# Mutating a nanobody against a four-helix bundle protein

The surface covered by this nanobody was a patch of helices and loops on a four-helix bundle protein from Verrucomicrobiae, including the stretch near its N-terminus.

Target sequence: MEEREPTYDLEERTFQFALAVRLCISKFQWTKTQWSDCDQLLRSSGSVAANYIEANNAVSKPDFLFRIRIAKKEASESKLWLRLLGETSENESTQAALSVLFKESDELTRILATILRNSK

Starting nanobody (VHH): EVQLVESGGGLVQAGGSLGLSCSASGLDISVFTMGWYRQAPGKQREFVARITYRGRTDYADTVKGRFTISRDNAKNTVYLQMNSLKPEDTAVYYCSSYLNRFLDYWGQGTLVTVSS

Folding the sequences together gives this model.
Amino acid sequence: MEEREPTYDLEERTFQFALAVRLCISKFQWTKTQWSDCDQLLRSSGSVAANYIEANNAVSKPDFLFRIRIAKKEASESKLWLRLLGETSENESTQAALSVLFKESDELTRILATILRNSK
Amino acid sequence: EVQLVESGGGLVQAGGSLGLSCSASGLDISVFTMGWYRQAPGKQREFVARITYRGRTDYADTVKGRFTISRDNAKNTVYLQMNSLKPEDTAVYYCSSYLNRFLDYWGQGTLVTVSS
Repeated sequence: MEEREPTYDLEERTFQFALAVRLCISKFQWTKTQWSDCDQLLRSSGSVAANYIEANNAVSKPDFLFRIRIAKKEASESKLWLRLLGETSENESTQAALSVLFKESDELTRILATILRNSK
Repeated sequence: EVQLVESGGGLVQAGGSLGLSCSASGLDISVFTMGWYRQAPGKQREFVARITYRGRTDYADTVKGRFTISRDNAKNTVYLQMNSLKPEDTAVYYCSSYLNRFLDYWGQGTLVTVSS
């Protein structure tokens, strides 16, 4: 009954990642060949946050770990789409924004992997 | 097997200082909120300090300004520096690591005795 519960730092962090992706996509102009990658990134980045929320609401440890594995897979997939968009963009401002998001998706992938390693 | 092992407890005079450390094994603390709790004889365990994985700290009012929690993820260790100790700080101090109810671990405790 005390302050045992965490502050939900990671849940908020995954939400902020998904939000930052959406703001980035809406801020810049994209070529026709990039449209599918943007759609995929929207889906994968949202899925990171959605699956982490589900992990926090899991009914068992196996259910929790299952959701974390999905969240990690989606964070890793987000890295792919961010890299493809970055490699196909010529605008320096766009490239910089994508690089920041790529670093965050990589960090989230590593954090989620660490959670899996800490589980028995 | 996850183990949190506290060290640094002992006898200290009122007004003195003492540093506690908590070494983790079988656990990478980098993703956990780490904390210190204490339990005096005949009392309930109470919150002392915590530090989130990003380094944000929070303290019980009774120790604010006197105690400092820190973490060193490379050494897999969390610390509690206790200054201006009072007899009412006498307790067994427990290290904790917390992510959620499935990843929730406690140390065995280390005794701190503050004599007047």

All structures and outcomes here came from computational prediction, with no assay behind them. Numbering runs sequentially along each chain, without an antibody scheme. Each round mutated the baseline, meaning the best binder up to that point.

## Round 1: valine 31 to alanine, phenylalanine 102 to lysine

The Ala31/Lys102 variant's predicted affinity sank far below the baseline. Val31 in CDR1 had rested on target Ile111, Thr114 and Ile115, and Phe102 in CDR3 on target Ala58, Ser60, Lys61 and Phe64. The variant could not be docked reliably. Shrinking one hydrophobic contact and putting a charge in the other probably cost packing.

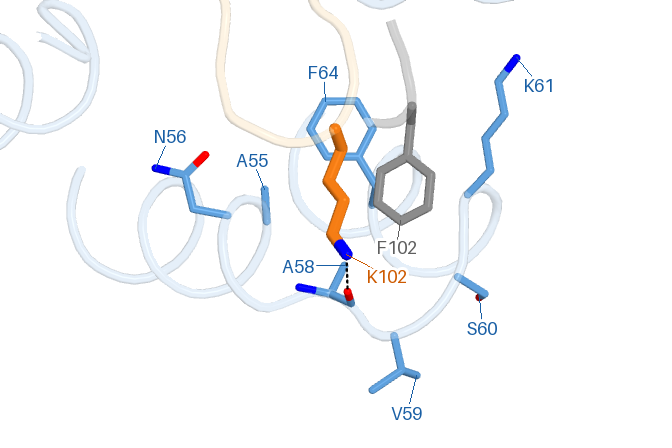
Phenylalanine 102 to lysine near target Ala58, Lys61 and Phe64, with the old side chain gray, the new one orange and target residues blue. Throughout, dashed lines are the polar contacts of just the one model drawn; the text counts only contacts that most of the models share.

## Round 2: threonine 33 to isoleucine, arginine 101 to alanine

With Ile33 and Ala101, modelled binding deteriorated sharply. Thr33 in CDR1 had made no stable contact, while Arg101 in CDR3 had hydrogen-bonded to the backbone of target Ala58. No trustworthy complex emerged. Alanine's side chain cannot donate such a bond, which may have mattered.

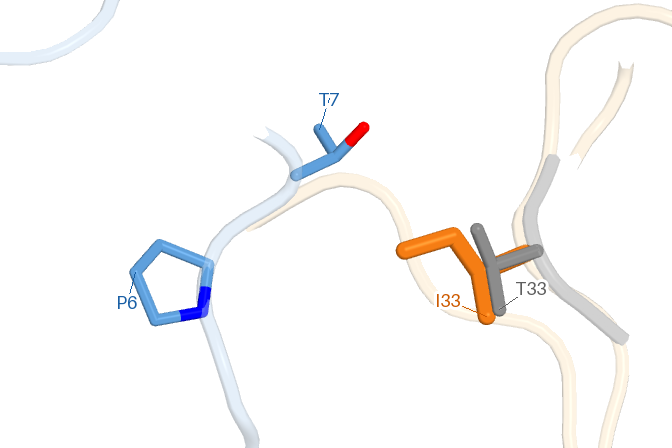
Threonine 33 to isoleucine beside target Pro6 and Thr7.

## Round 3: phenylalanine 102 to glutamine, aspartate 104 to serine

Gln102 with Ser104 was a strongly affinity-reducing change in the model, and the binder's placement became uncertain. These CDR3 mutations removed both the ring against target Phe64 and the charge paired with target Arg4. Either loss could have contributed.

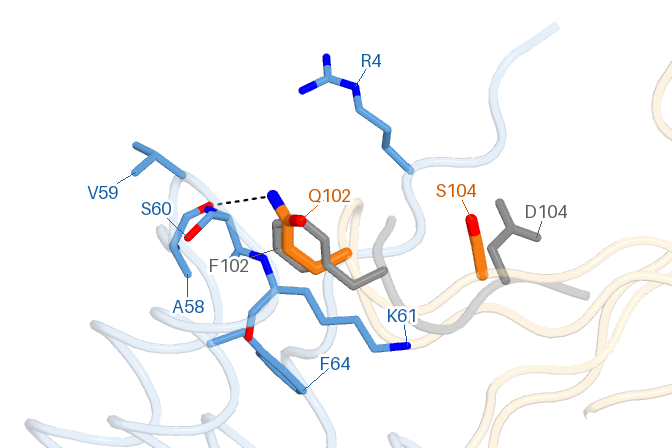
Phenylalanine 102 to glutamine and aspartate 104 to serine, with target Arg4, Lys61 and Phe64.

## Round 4: tyrosine 98 to arginine, phenylalanine 102 to leucine

The Arg98/Leu102 variant was expected to bind much more weakly and had no dependable orientation. Tyr98 in CDR3 had lain against target Arg4 and Glu5. Leucine kept position 102 hydrophobic, so its flat ring may have been important, although Arg98 could equally have caused the drop.

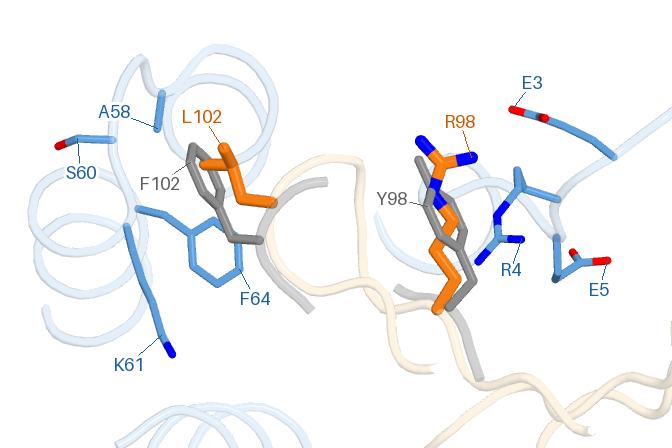
Tyrosine 98 to arginine and phenylalanine 102 to leucine, with target Arg4, Glu5 and Phe64.

## Round 5: arginine 56 to threonine, leucine 103 to phenylalanine

The Thr56/Phe103 variant was predicted to be affinity-enhancing and became the baseline. In CDR3, Leu103 had touched target Phe64 and Ser119; phenylalanine kept both and also reached Lys61, Leu65 and Asn118. In CDR2, Thr56 gave up a salt bridge to target Asp9. The broader packing plausibly outweighed that loss, though neither mutation was tested alone.

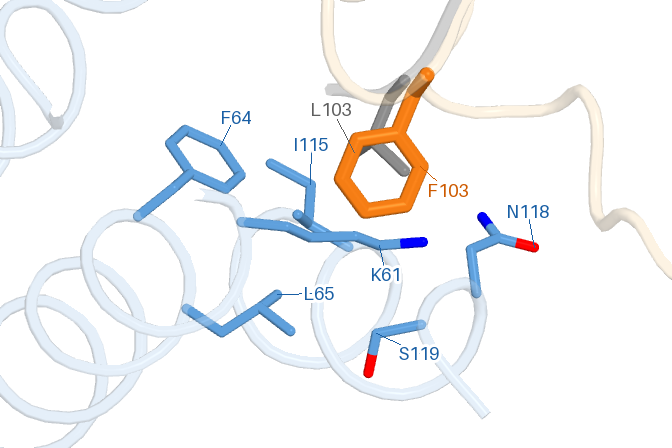
Leucine 103 to phenylalanine among target Lys61, Phe64, Leu65, Asn118 and Ser119.

## Round 6: leucine 27 to serine, tyrosine 53 to tryptophan

Built from that baseline, the Ser27/Trp53 variant was by far the weaker predicted binder. Ser27 in CDR1 still touched target Asn118, as leucine had. In CDR2, Trp53 traded tyrosine's hydrogen bond to target Arg13 for one to Asp9 and packed against both. The bulkier ring may have fitted poorly, but the contacts did not explain so large a drop.

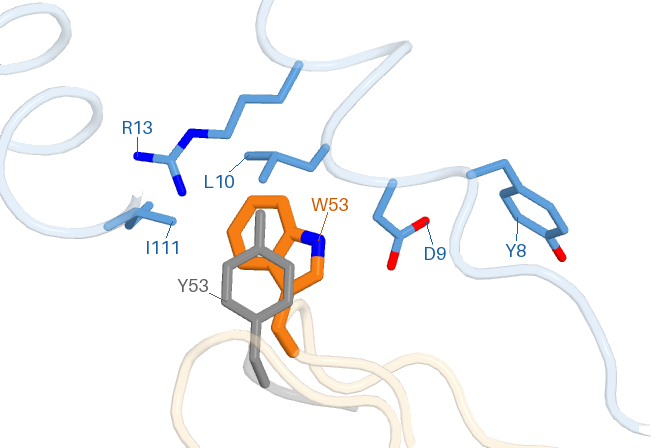
Tyrosine 53 to tryptophan near target Asp9 and Arg13.

## Round 7: aspartate 28 to asparagine, phenylalanine 103 to methionine

The Asn28/Met103 variant's computed affinity fell well below the baseline. Asn28 in CDR1 lost a negative charge but kept its contact with target Thr114 and its backbone hydrogen bond to Asn118. Met103 picked up target Ile115 while losing Lys61 and Leu65, suggesting that a flexible chain covered this patch less well than a ring.

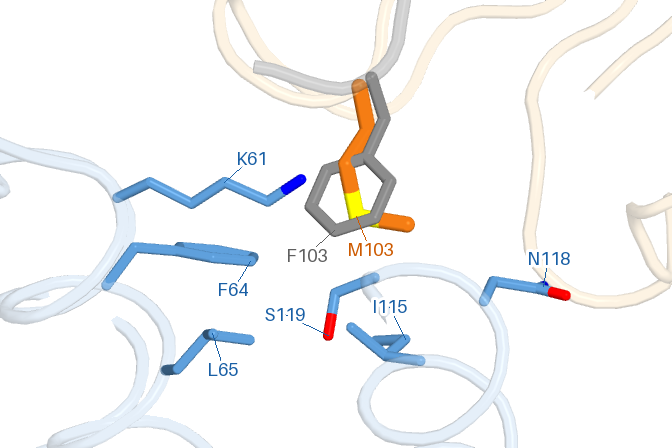
Phenylalanine 103 to methionine near target Lys61, Leu65 and Ile115.

## Round 8: tyrosine 98 to glutamate, phenylalanine 103 to serine

With Glu98 and Ser103, predicted binding worsened greatly, and no convincing complex formed. Small polar residues probably could not replace the binder's rings against target Arg4 and Glu5 on one side and Phe64 and Leu65 on the other.

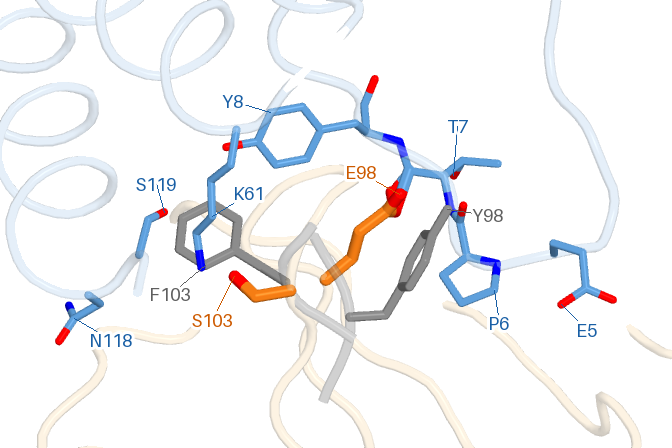
Tyrosine 98 to glutamate and phenylalanine 103 to serine, with target Glu5, Lys61 and Asn118.

## Round 9: threonine 33 to valine, tyrosine 53 to asparagine

Val33 with Asn53 was modelled as an affinity-reducing change. Thr33 had only grazed target Thr7, whereas valine packed against Thr7 and Tyr8. Asn53 hydrogen-bonded to target Tyr8 instead of Arg13. The new contacts apparently did not make up for losing tyrosine's reach or threonine's hydroxyl.

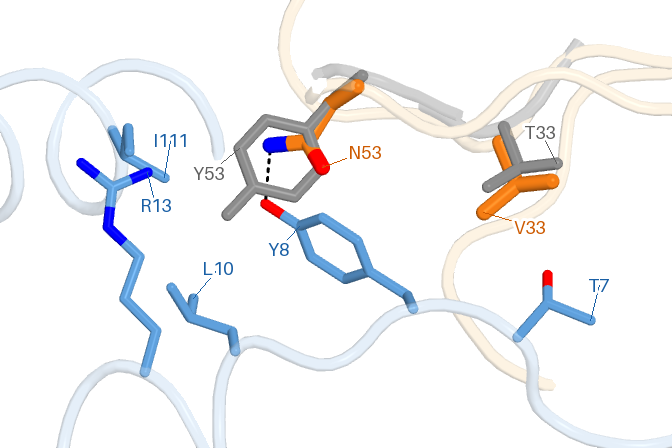
Threonine 33 to valine and tyrosine 53 to asparagine, with target Thr7, Tyr8 and Arg13.

## Round 10: arginine 54 to tyrosine, leucine 99 to tryptophan

The Tyr54/Trp99 variant was expected to bind far more weakly and could not be placed with confidence. Arg54 in CDR2 had lain against target Arg13 despite their like charges. Leu99 in CDR3 had nestled against target Phe64 and Ile115, where tryptophan may have been too large.

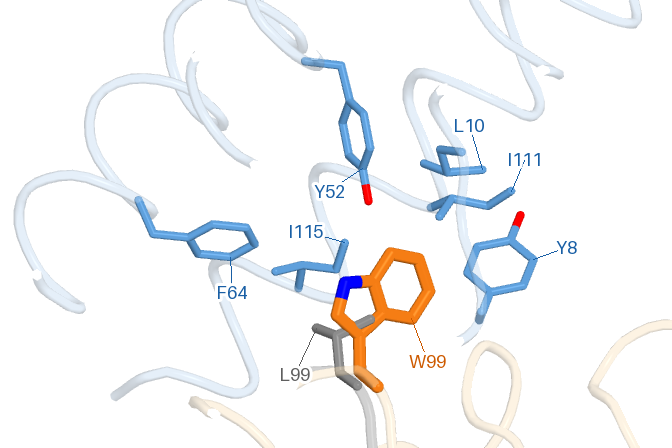
Leucine 99 to tryptophan among target Tyr8, Phe64 and Ile115.

## Round 11: threonine 52 to lysine, tyrosine 98 to tryptophan

The Lys52/Trp98 variant came out as affinity-preserving in the prediction and was not kept. In CDR2, lysine formed a salt bridge with target Glu5 where threonine had lacked a stable contact. Trp98 stayed against target Arg4 and hydrogen-bonded to Glu5's backbone. Another aromatic seemed tolerable here, but the extra polar bonds brought no net gain.

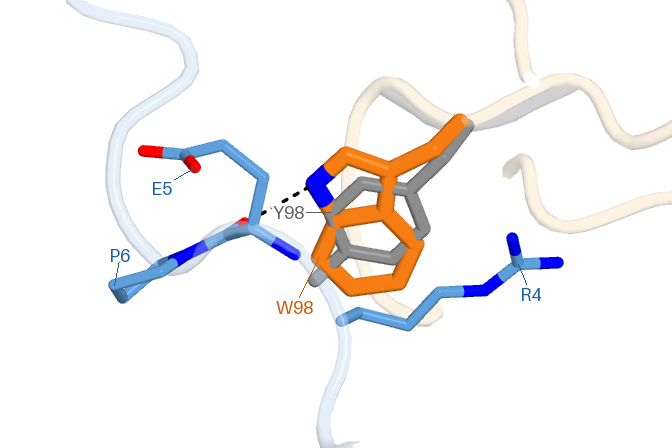
Tyrosine 98 to tryptophan beside target Arg4, Glu5 and Pro6.

## Round 12: phenylalanine 32 to tyrosine, tyrosine 53 to methionine

Against the baseline, the Tyr32/Met53 variant was the weaker predicted binder. In CDR1, Phe32 had packed against target Asn118, which tyrosine only brushed, and binder Phe103 lost that contact too. Met53 exchanged the Arg13 hydrogen bond for packing against target Asp9, Leu10 and Ile111. The looser hold on Asn118 or the missing polar tip could have been responsible.

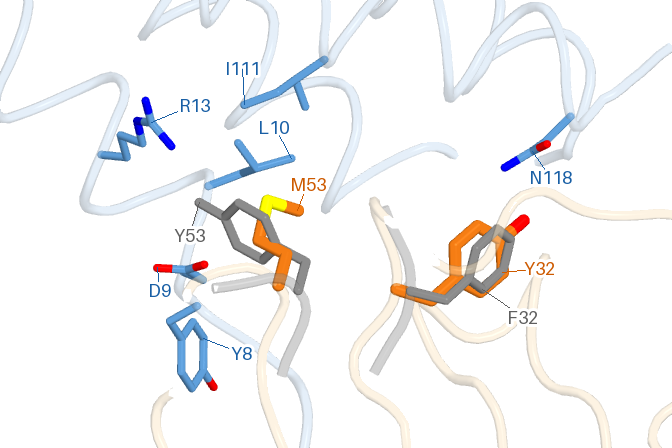
Phenylalanine 32 to tyrosine and tyrosine 53 to methionine, with target Leu10, Arg13 and Asn118.

## Round 13: leucine 27 to glutamine, phenylalanine 32 to tyrosine

The Gln27/Tyr32 variant's predicted affinity rose above the baseline, and both mutations were carried forward. Gln27 touched target Asn118 more lightly than leucine had, but Tyr32 now hydrogen-bonded to it. A hydroxyl suits that amide, and the contrast with round 12 suggested that Tyr32's value depended on its accompanying mutation.

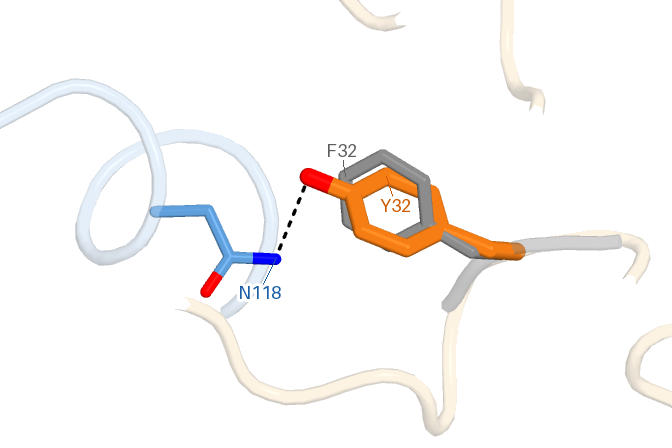
Phenylalanine 32 to tyrosine beside target Asn118.

## Round 14: arginine 50 to glutamate, serine 97 to isoleucine

With Glu50 and Ile97, computed binding deteriorated severely, leaving no reliable arrangement. Arg50 in CDR2 had formed a salt bridge with target Glu5, so reversing its charge may have caused repulsion. Ser97 in CDR3 had only skimmed target Arg4, and isoleucine may have crowded that spot.

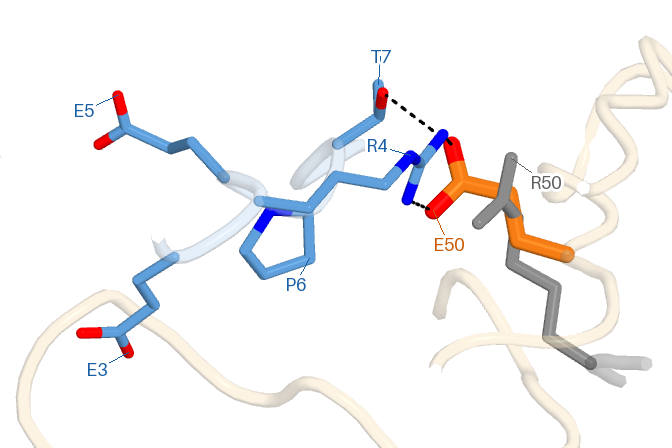
Arginine 50 to glutamate near target Arg4, Glu5 and Thr7.

## Round 15: arginine 50 to isoleucine, leucine 99 to phenylalanine

Ile50 with Phe99 was a predicted affinity-reducing change. Ile50 lost the Glu5 salt bridge and made only glancing contact with target Thr7. Phe99 extended leucine's packing from target Ile115 to Tyr8, Leu10, Tyr52 and Phe64, and binder Phe103 gained Ile115. Perhaps the ring strained the fit, or position 50 needed a polar group.

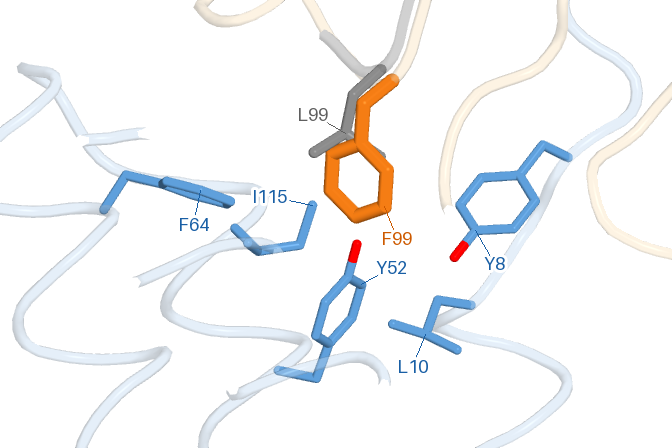
Leucine 99 to phenylalanine among target Tyr8, Leu10, Tyr52, Phe64 and Ile115.

## Round 16: tyrosine 53 to methionine, tyrosine 98 to proline

The Met53/Pro98 variant was expected to bind much more weakly. Met53 left target Tyr8 and Arg13 for Leu10 and Ile111, while Pro98 left target Arg4 and Glu5 for Tyr8. Binder Leu99 gained target Phe64, but Phe103 lost Asn118, and Asp104 and framework Trp106 lost Arg4. Such scattered changes suggested that proline had reshaped CDR3.

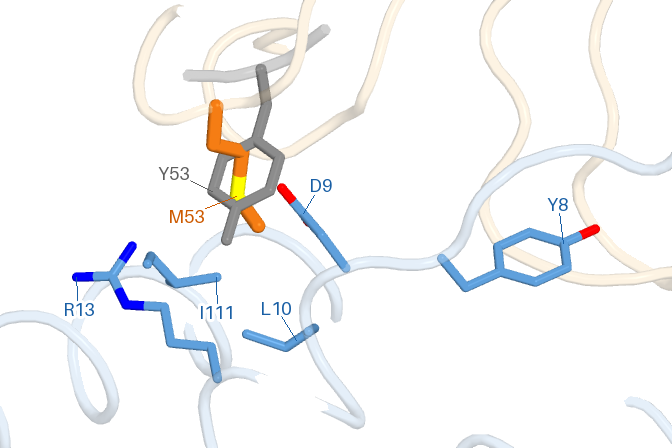
Tyrosine 53 to methionine near target Tyr8, Leu10, Arg13 and Ile111.

## Round 17: arginine 50 to glutamine, aspartate 104 to glutamate

The Gln50/Glu104 variant was modelled as strongly affinity-enhancing and became the baseline. The salt bridges from position 50 to target Glu5 and from 104 to target Arg4 both disappeared, leaving Glu104 without a stable partner. Instead, Gln50 hydrogen-bonded to target Thr7's side chain and backbone.

Binder Thr33 also bonded to Thr7's backbone, and Val31's backbone to target Tyr8. Target Arg4 moved from binder Tyr98 and Trp106 to framework Phe47, and binder Tyr53 lost its Arg13 hydrogen bond. The target's N-terminal loop seemed to have settled into a better position, though the credit could not be split between the mutations.

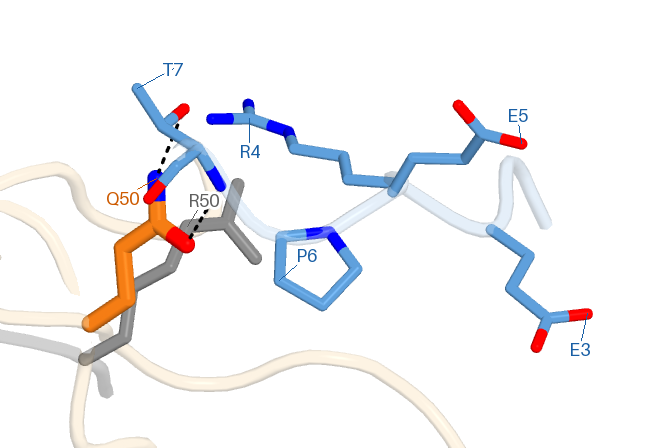
Arginine 50 to glutamine beside target Arg4, Glu5 and Thr7.

## Round 18: arginine 54 to asparagine, tyrosine 98 to glycine

Made from that baseline, the Asn54/Gly98 variant was much the weaker predicted binder. Arg54 had by then paired with target Asp9 and Tyr98 had packed against target Pro6 and Tyr8; neither replacement held a contact. Binder Tyr53 gained target Leu10 but lost its Asp9 hydrogen bond, and Thr33 and Gln50 released Thr7's backbone. The loop had probably lost its support.

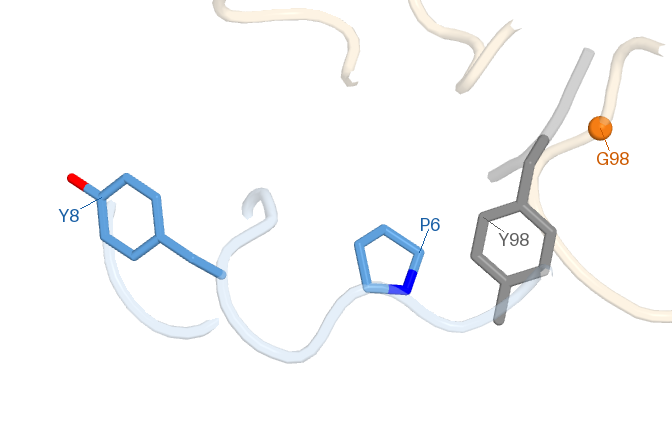
Tyrosine 98 to glycine near target Pro6 and Tyr8.

## The resulting design

The best design came from round 17, with a confidently modelled interface and far stronger predicted binding than the start. It carried Gln27, Tyr32, Gln50, Thr56, Phe103 and Glu104.

Final sequence: EVQLVESGGGLVQAGGSLGLSCSASGQDISVYTMGWYRQAPGKQREFVAQITYRGTTDYADTVKGRFTISRDNAKNTVYLQMNSLKPEDTAVYYCSSYLNRFFEYWGQGTLVTVSS

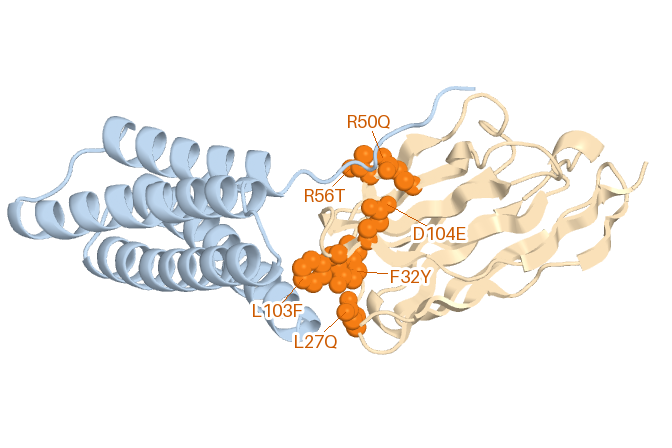
The whole final complex, with the target pale blue, the binder pale orange and side chains that differ from the start as orange spheres.

## What this target wanted from a binder

Since mutations came in pairs, these preferences remained inferences. The predictions favored a hydrophobic core, with binder Phe102 and Phe103 around target Lys61 and Phe64, Leu99 against Tyr8, Phe64 and Ile115, and Val31 against Ile111 and Ile115.

Around it they favored hydrogen bonds: binder Gln27, Asp28 and Tyr32 to target Asn118, Thr33 and Gln50 to Thr7, and Arg101 to Ala58's backbone. The target's N-terminal loop was best served by an aromatic at binder position 98, tyrosine at 53 and arginine at 54, the last two engaging target Asp9.

The predictions argued against removing the rings at 98, 102 or 103, replacing Tyr53, enlarging Leu99, or making position 50 acidic or hydrophobic. Salt bridges alone were a poor guide, since the largest predicted gain gave some up while adding hydrogen bonds to the target's backbone.